# Mutations at the interface of a minibinder and a Vagococcus Nudix hydrolase domain

A site that combines a β-strand with neighboring helices and loops poses a mixed chemical problem: a binder must satisfy backbone hydrogen-bonding groups while accommodating both nonpolar and charged side chains. The target here is a Nudix hydrolase domain-containing protein from Vagococcus, and the binder has 70 residues. All structures and changes in binding are computed, not measured.

Target sequence: MEELFTIYNAQQQPTKKTGVRGIPLKKGEYRMVVTVLLFNYQNELLIQQRSSNKNSFPNLWDFSASGQVLADEPVFKGAERELHEELGISINLADTPSRFVCSFEEGWDHYFFVQQDIDMSQLKLQKEEVQHVAFVTQSEFDQLVESGDFIPYLFNPMIFDLFYQTSEHKKH

Starting binder: MDPNYTFAVYVDDVSDEEFERRGEEIARLLREKLGLDDEDSEVRLEYDEDDDGRRRPIFDIYPPDKRYVR

In silico complex, binder last:
């Protein structure tokens, strides 16, 4: 079974081409990735520990959910789908635009900040992908980054600063 | 030279003055927290608007080290 995705150009516009997961993109061809950061109302971040069976970064901690956007799927639907597939969480993100977008060699990663209390007992982890979950404070998150136990994303040191800007805005 | 990372942050529903202030604050955070203050790194700030009309500061980042995932 092939997983298909829309190919985008350098201006982040969809082309008429469709890519197949696992087949390298050509120069000038790009894909979209989504990453979800779910915070509770105690300002703790839900993180997941990657399964020991993952080909990349086994056992490292990662943000709440992430994955590639599929063909004919808007980025917010990709974010909803990954939350549900990996953690069993159902959240409507149609009115939640991404907080930021970061480029990488093969495309763009759209980051969604979501604040919502979650009942941990209701989570349904995709065992092949996720071995553990936890809510962490900024201090605990920073310790995981410092020790090398969290995937080394460029902006890890300022994730909570970006989150607090959103919270401060909402307080008005 | 092309930047190693381009980082667009959305700042919605604020005054022009607050929009610019937040762009500068994020630039400051990038330089301070990611160690991009030295001679071998650069953070360039520009402003732009996406296809849906959302305003955003855009940061071109030239770190001295390319060890980051994204």
């Amino acid at each position: 079974m092939e997983e298909l995705f829309t190919i985008y150009n350098a201006q982040q516009q969809p082309t008429k081409k469709t890519g197949v997961r696992g087949i390298p993109l050509k120069k000038g061809e790009y894909r979209m990735v989504v990453t979800v950061l779910l915070f509770n109302y105690q300002n703790e971040l839900l993180i997941q520990q990657r399964s020991s069976n993952k080909n990349s970064f086994p056992n490292l901690w990662d943000f709440s959910a992430s994955g590639q956007v599929l063909a004919d799927e808007p980025v917010f639907k990709g974010a909803e789908r990954e939350l549900h597939e990996e953690l069993g969480i159902s959240i409507n993100l149609a009115d939640t635009p991404s907080r930021f977008v970061c480029s990488f060699e093969e495309g763009w990663d759209h980051y969604f900040f979501v604040q919502q209390d979650i009942d941990m007992s209701q989570l349904k982890l995709q065992k092949e992908e996720v071995q553990h979950v936890a809510f962490v404070t900024q201090s605990e998150f920073d310790q995981l980054v410092e020790s090398g136990d969290f995937i080394p994303y460029l902006f890890n040191p300022m994730i909570f600063d970006l989150f607090y800007q959103t919270s401060e805005h909402k307080k008005h | 030279m092309d930047p190693n990372y381009t980082f667009a942050v959305y700042v919605d529903d604020v005054s022009d003055e607050e929009f610019e202030r937040r762009g500068e604050e994020i630039a400051r955070l990038l330089r301070e927290k990611l160690g991009l203050d030295d001679e071998d790194s650069e953070v360039r700030l520009e402003y732009d608007e996406d296809d849906d009309g959302r305003r955003r500061p855009i940061f071109d980042i030239y770190p001295p080290d390319k060890r980051y995932v994204r």

Residues numbered above 70 belong to the target, and lower numbers belong to the binder unless marked otherwise. Each mutant is built on and compared with the template, the best design so far.

## Phenylalanine 7 to tyrosine, alanine 8 to threonine, aspartate 13 to glutamate, arginine 70 to glutamine

In the binder's first strand, Phe7 rests against Phe100 and Ala8 pairs with the Val101 backbone. Loop residue Asp13 grazes His169, and terminal Arg70 contacts Phe104, Tyr153 and Leu154 and forms a salt bridge with Asp109. With these mutations, the binder is predicted to bind far less avidly. No reliable pose emerges, possibly because added hydroxyl groups disturb the strand's packing while the salt bridge is removed.

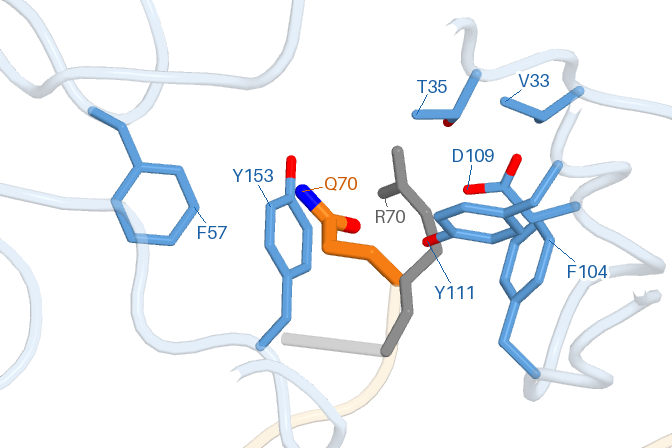
Arginine 70 to glutamine (old side chain gray, new orange), with target residues including Phe104, Asp109 and Tyr153 in blue. Dashes in these pictures mark polar contacts in a single prediction; the discussion ignores those that don't recur across predictions.

## Arginine 22 to lysine, lysine 33 to glutamate, tyrosine 68 to arginine

In the binder's helix, Arg22 touches His169 and Lys33 forms a salt bridge with Asp161. In its tail, Tyr68 lies against Tyr153 and Leu154. The substitutions reduce predicted affinity. Lys22 and Glu33 only brush the target, Arg68 disengages, and Val69 loses contacts. Placing a negative charge near Asp161 probably contributes.

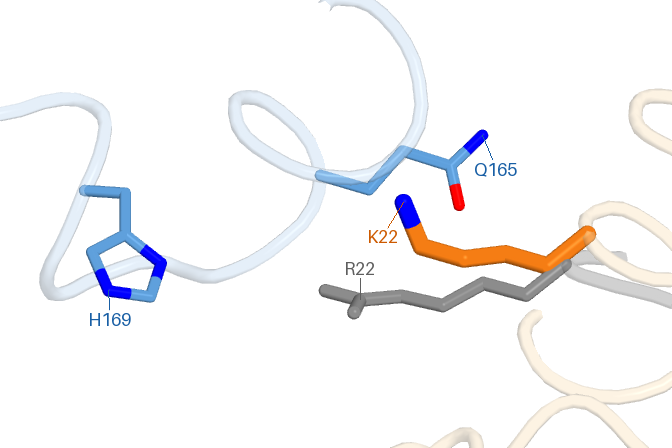
Arginine 22 to lysine, with target Gln165 and His169.

## Threonine 6 to valine, glutamate 25 to arginine, valine 69 to isoleucine, arginine 70 to glycine

Strand residue Thr6 hydrogen-bonds to Ser103, helix residue Glu25 grazes Gln165, Val69 contacts target Phe57 and Ile151 through Tyr153, and Arg70 pairs with Asp109. This binder is a comparable predicted hit to the template, which is retained. Arg25 hydrogen-bonds to Gln165, perhaps offsetting the lost salt bridge and the backbone bonds lost at positions 6 and 69.

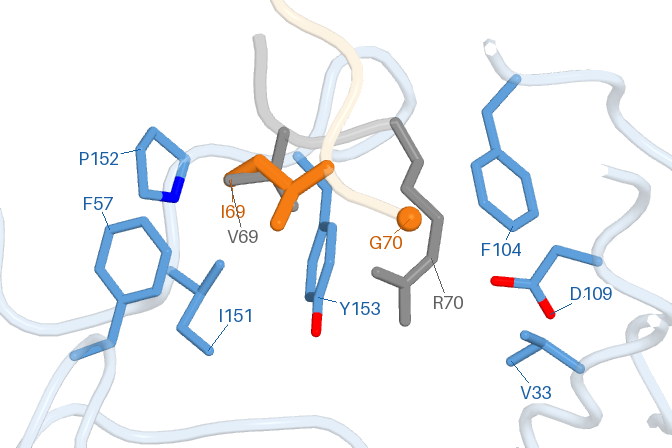
Valine 69 to isoleucine and arginine 70 to glycine, with target Phe57, Asp109 and Tyr153.

## Valine 11 to phenylalanine, tyrosine 68 to glutamine

Val11, in the first strand, has no stable target contact, while Tyr68 touches Tyr153 and Leu154. In this mutant, modelled binding is enhanced, and it becomes the template. Phe11 reaches Gln165 and Thr166, Gln68 hydrogen-bonds to Tyr111, and Asp12 gains a salt bridge with Arg99. The ring plausibly spans a gap that valine cannot, although neither mutation is tested alone.

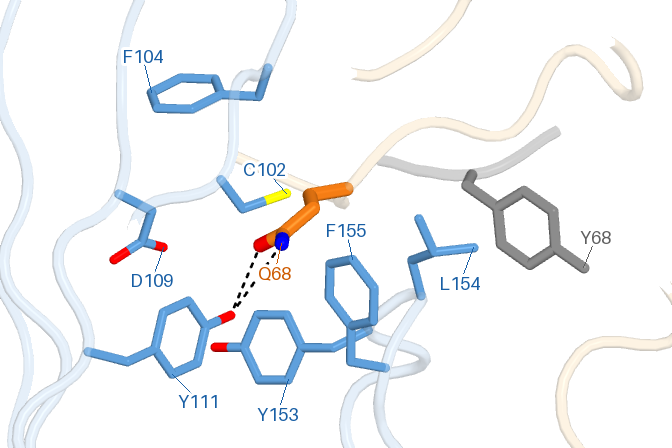
Tyrosine 68 to glutamine, with target Tyr111, Tyr153 and Leu154 and the old binder overlaid on the new pose.

## Threonine 6 to serine, leucine 34 to valine, arginine 54 to leucine, arginine 70 to valine

Thr6 bonds to Ser103, and helix residue Leu34 covers Leu154, Phe155, Pro157 and Met158. Arg54, in the third strand, touches Pro97, and Arg70 pairs with Asp109. The predicted affinity conferred by these mutations trails that of the template. Ser6 adds a hydrogen bond, but Val34 loses Phe155 and Pro157, Leu54 disengages, and Val70 cannot form the salt bridge. These losses likely outweigh the gain.

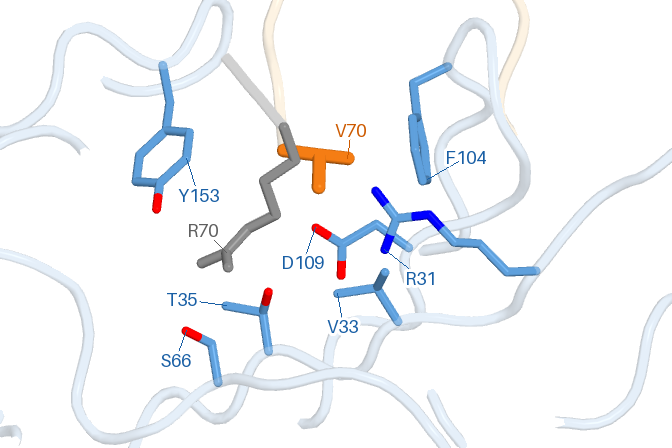
Arginine 70 to valine, with target Arg31, Phe104 and Asp109.

## Phenylalanine 7 to aspartate, tyrosine 10 to tryptophan, phenylalanine 11 to leucine, leucine 30 to phenylalanine

Phe7 contacts Cys102 and Phe155, Tyr10 pairs with the Arg99 backbone, Phe11 meets Gln165 and Thr166, and helix residue Leu30 touches Phe155 and Met158. The computed verdict is greatly reduced binding. The pose shifts, Thr6 loses its bonds to Ser103, and Leu11 makes no lasting contact. The cost of burying aspartate among nonpolar residues is a likely cause.

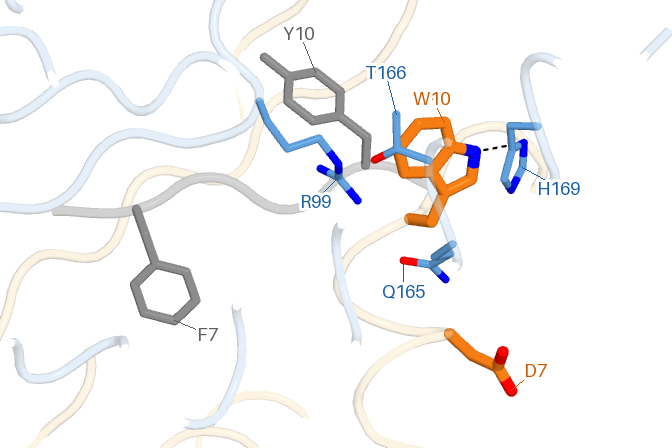
Tyrosine 10 to tryptophan and phenylalanine 7 to aspartate, with target Arg99 and Gln165 and the old binder overlaid on the new pose.

## Phenylalanine 11 to tyrosine, glutamate 25 to serine

Phe11 lies against Gln165 and Thr166, and Glu25 scarcely reaches Gln165. With these mutations, the binder is expected to bind much less avidly. Tyr11 keeps only Thr166, while Ser25 hydrogen-bonds to Gln165. Such modest contact changes do not explain so large a loss.

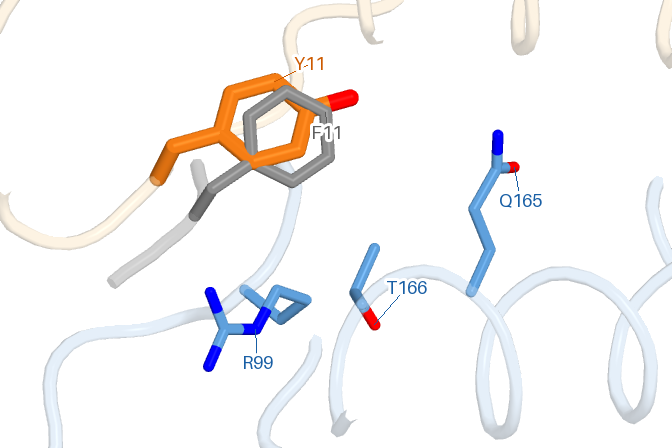
Phenylalanine 11 to tyrosine, with target Arg99, Gln165 and Thr166.

## Phenylalanine 11 to isoleucine, leucine 29 to tyrosine

Phe11 contacts Gln165 and Thr166, and helix residue Leu29 touches Asp161. The substitutions sharply reduce predicted affinity. Tyr29 meets Met158, but Ile11 disengages, Asp12 loses its salt bridge, and helix residue Ile26 leaves Leu162. Isoleucine may lack the reach of phenylalanine, and the bulky tyrosine may disturb helix packing.

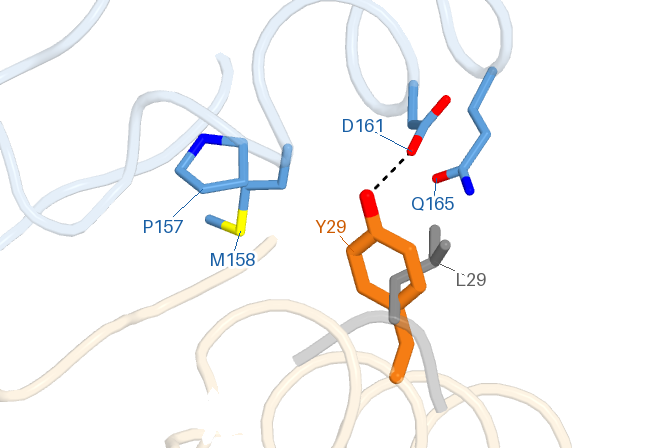
Leucine 29 to tyrosine, with target Met158 and Asp161.

## Phenylalanine 7 to leucine, arginine 22 to lysine, valine 69 to isoleucine

Phe7 touches Cys102 and Phe155, Arg22 bonds to the Gln165 backbone, and Val69 contacts target Phe57 and Tyr153. This binder is a stronger predicted hit and becomes the template. Leu7 fits against Phe100 and Phe155, Lys22 adds a bond to the Gln165 side chain and a salt bridge with Glu168, and Ile69 extends to Ile151 and Pro152. Each could help, although Lys22 and Ile69 also occur in earlier mutants that bring no gain.

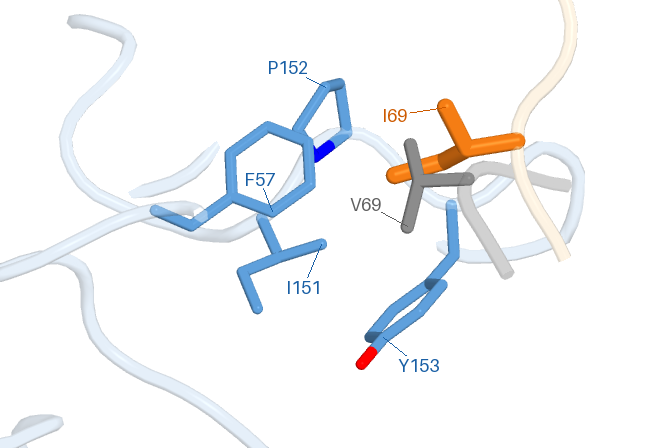
Valine 69 to isoleucine, with target Phe57, Ile151, Pro152 and Tyr153.

## Glutamine 68 to phenylalanine, isoleucine 69 to phenylalanine

Gln68 now touches Leu154, and Ile69 covers target Phe57 and Ile151 through Tyr153. In this mutant, predicted binding is roughly preserved, and the template stays. The rings contact the same residues, and positions 69 and 70 gain backbone bonds to Pro152 and Leu154. The tail appears to tolerate extra bulk without profiting from it.

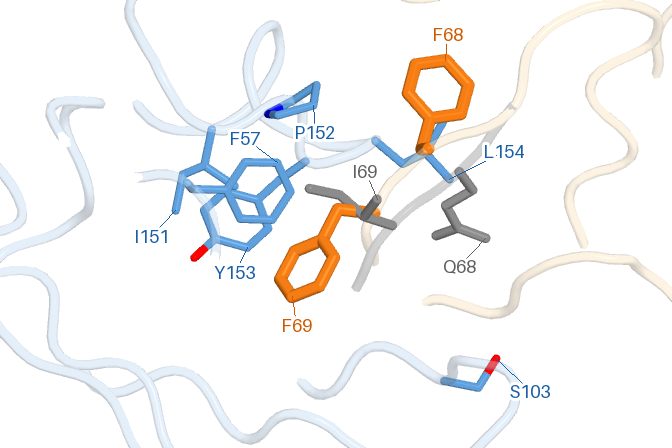
Isoleucine 69 to phenylalanine and glutamine 68 to phenylalanine, with target Phe57, Tyr153 and Leu154.

## Leucine 30 to tyrosine, arginine 54 to aspartate

Leu30 sits against Phe155 and Met158, and Arg54 against Pro97. The computed affinity of this mutant falls far behind that of the template. Tyr30 keeps both partners, but Lys33 and Leu34 lose some packing and Asp54 disengages. A larger, hydroxyl-bearing side chain may crowd this nonpolar patch.

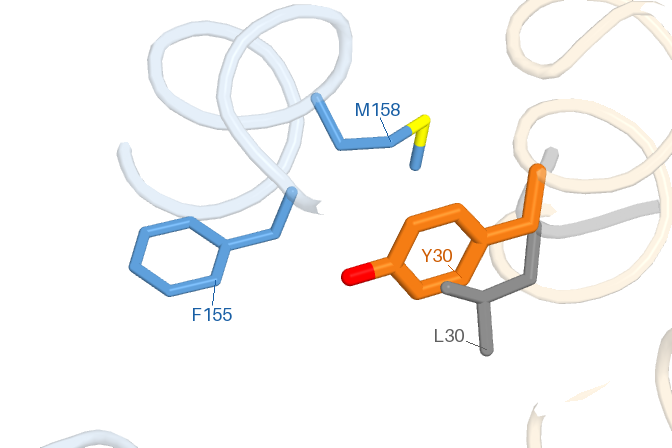
Leucine 30 to tyrosine, with target Phe155 and Met158.

## Tyrosine 5 to glutamine, alanine 8 to isoleucine, tyrosine 10 to phenylalanine, proline 57 to valine

In the first strand, Tyr5 touches Leu154, while Ala8 and Tyr10 pair with the Val101 and Arg99 backbones. Pro57, in the third strand, has no stable contact. The predicted verdict is improved binding, and all four mutations enter the template. Gln5 hydrogen-bonds to Ser103 and contacts Leu154 and Phe155, while backbone pairing persists. Ile8 and Val57 add no target contacts, but β-branched residues favor strands and may stabilize the binder's sheet.

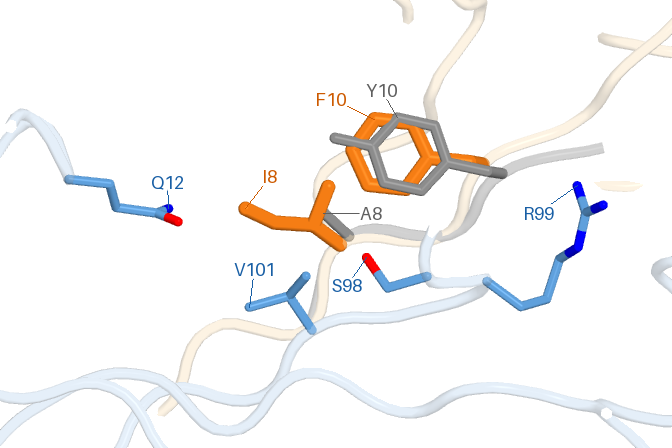
Tyrosine 10 to phenylalanine and alanine 8 to isoleucine, with target Arg99 and Val101.

## Phenylalanine 10 to methionine, isoleucine 26 to asparagine, leucine 34 to arginine

Phe10 pairs with Arg99, Ile26 contacts Leu162 and Gln165, and Leu34 covers Leu154, Phe155 and Pro157. With these mutations, the modelled binder binds far less avidly. Met10 retains its backbone bonds, but the pose shifts, Asn26 moves to Met158 and Arg34 disengages. Polar replacements probably spoil the helix's hydrophobic face.

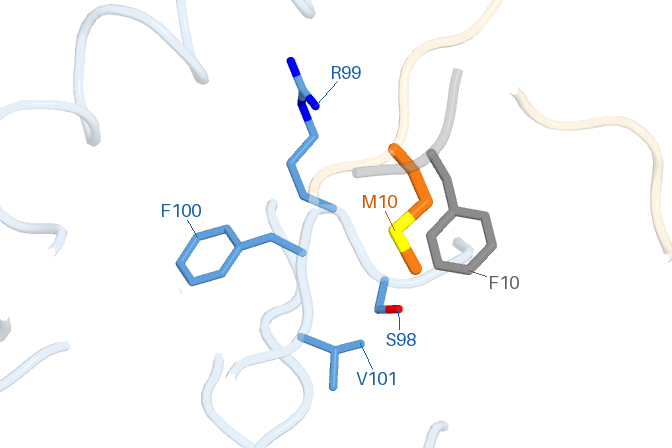
Phenylalanine 10 to methionine, with target Ser98 through Val101.

## Leucine 7 to glutamate, isoleucine 26 to lysine, leucine 29 to asparagine, lysine 33 to valine

Leu7 contacts Phe100 and Phe155, Ile26 meets Leu162 and Gln165, and Leu29 and Lys33 both touch Met158 and Asp161. The substitutions greatly reduce expected affinity. The binder cannot be placed reliably, plausibly because charges enter the nonpolar interface while the Asp161 salt bridge is removed.

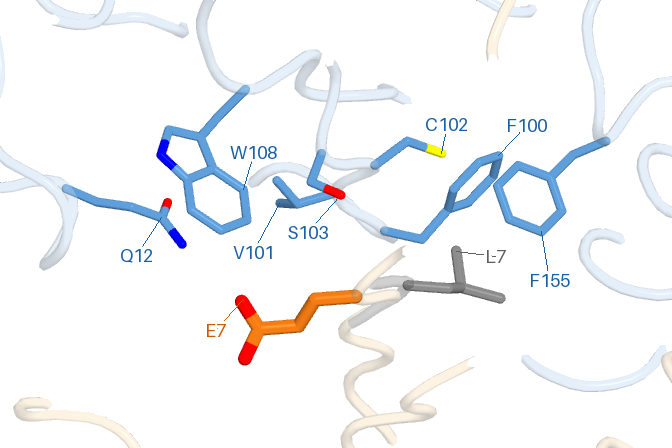
Leucine 7 to glutamate, overlaid on the template's pose, with target Phe100, Cys102 and Phe155.

## Threonine 6 to tryptophan, lysine 33 to histidine, glutamine 68 to methionine, arginine 70 to valine

Thr6 bonds to Ser103, Lys33 pairs with Asp161, Gln68 now lacks a stable partner, and Arg70 touches Phe104. This binder is a weaker predicted hit than the template. Trp6 keeps the backbone bonds and Met68 gains nonpolar contacts, but His33 retains only Pro157 and Val70 merely brushes the target. The lost salt bridge and looser helix packing may account for the decline.

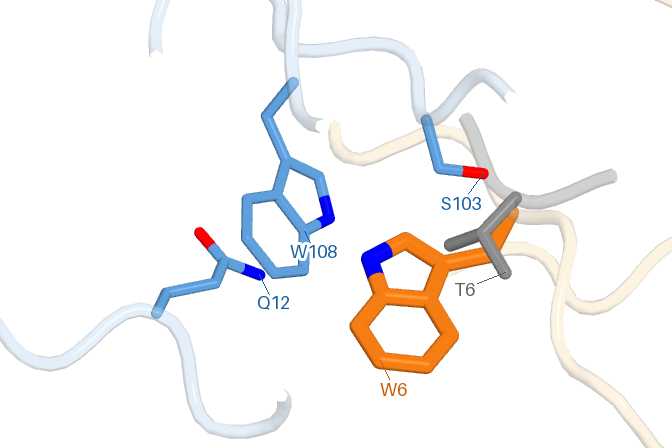
Threonine 6 to tryptophan, with target Gln12, Ser103 and Trp108.

## Leucine 7 to arginine, isoleucine 8 to threonine, leucine 29 to alanine

Leu7 lies against Phe100 and Phe155, Ile8 pairs with Val101, and Leu29 touches Met158 and Asp161. In this mutant, computed binding is severely diminished. No dependable pose is found. As with aspartate and glutamate, a charge at position 7 probably suits its aromatic neighbors poorly.

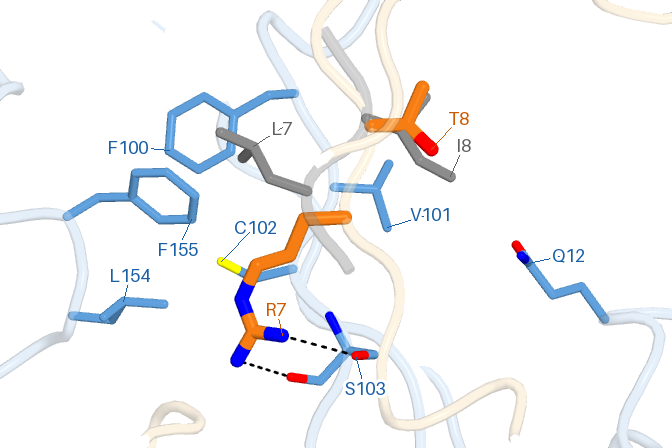
Leucine 7 to arginine and isoleucine 8 to threonine, with target Phe100, Val101 and Phe155.

## Leucine 7 to phenylalanine, lysine 22 to glutamine

Leu7 contacts Phe100 and Phe155, and Lys22 hydrogen-bonds to the Gln165 backbone. The predicted affinity conferred by this pair trails that of the template. Phe7 additionally reaches Cys102 and Leu162, but Gln22 loses the hydrogen bond and Phe11 leaves Thr166. The larger ring may fit less well despite its wider contacts, or the loss of lysine may be responsible.

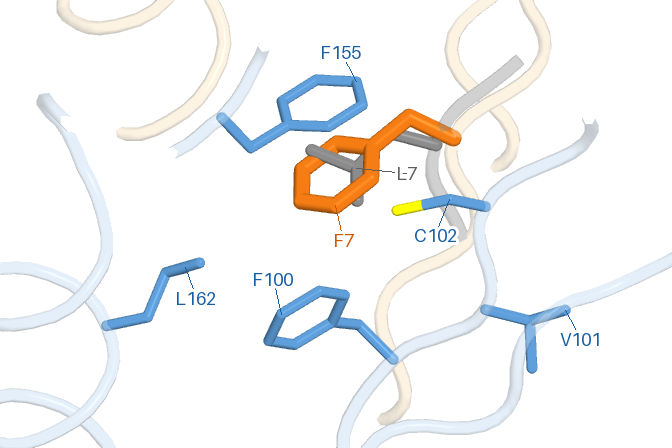
Leucine 7 to phenylalanine, with target Phe100, Cys102, Phe155 and Leu162.

## The resulting design and the target's preferences

The best design carries Gln5, Leu7, Ile8, Phe10, Phe11, Lys22, Val57, Gln68 and Ile69. It is predicted to bind far better than the starting binder, with a confidently modelled interface.

Final binder: MDPNQTLIVFFDDVSDEEFERKGEEIARLLREKLGLDDEDSEVRLEYDEDDDGRRRVIFDIYPPDKRQIR

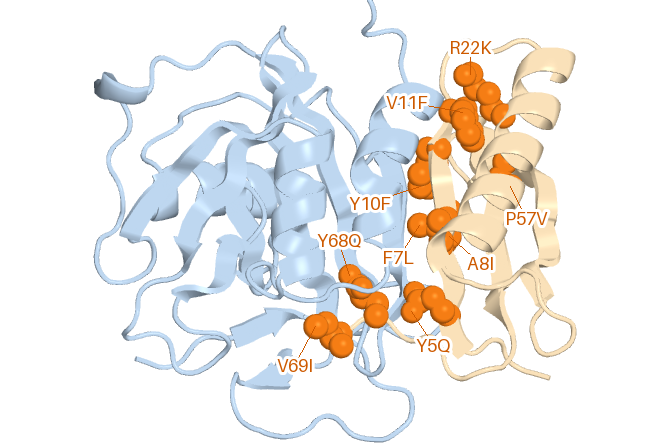
The final complex, with the target pale blue, the binder pale orange and side chains that differ from the start as orange spheres.

The predictions favor a binder strand whose backbone at positions 6, 8 and 10 pairs with target Ser103, Val101 and Arg99. Side-chain preferences are inferred from grouped mutations. They point to glutamine at position 5 for bonding to Ser103, a nonpolar residue such as leucine at 7 against Phe100 and Phe155, phenylalanine at 11 near Thr166, and aspartate at 12 opposite Arg99.

On the helix, the predictions favor isoleucine at 26 and leucine at 29, 30 and 34 over the target surface from Leu154 to Leu162, flanked by Lys22 at Gln165 and Lys33 at Asp161. The tail appears more permissive. They disfavor charge at position 7, polar or oversized residues on the helix's nonpolar face, replacement of Phe11, and loss of the positive charge facing Asp161.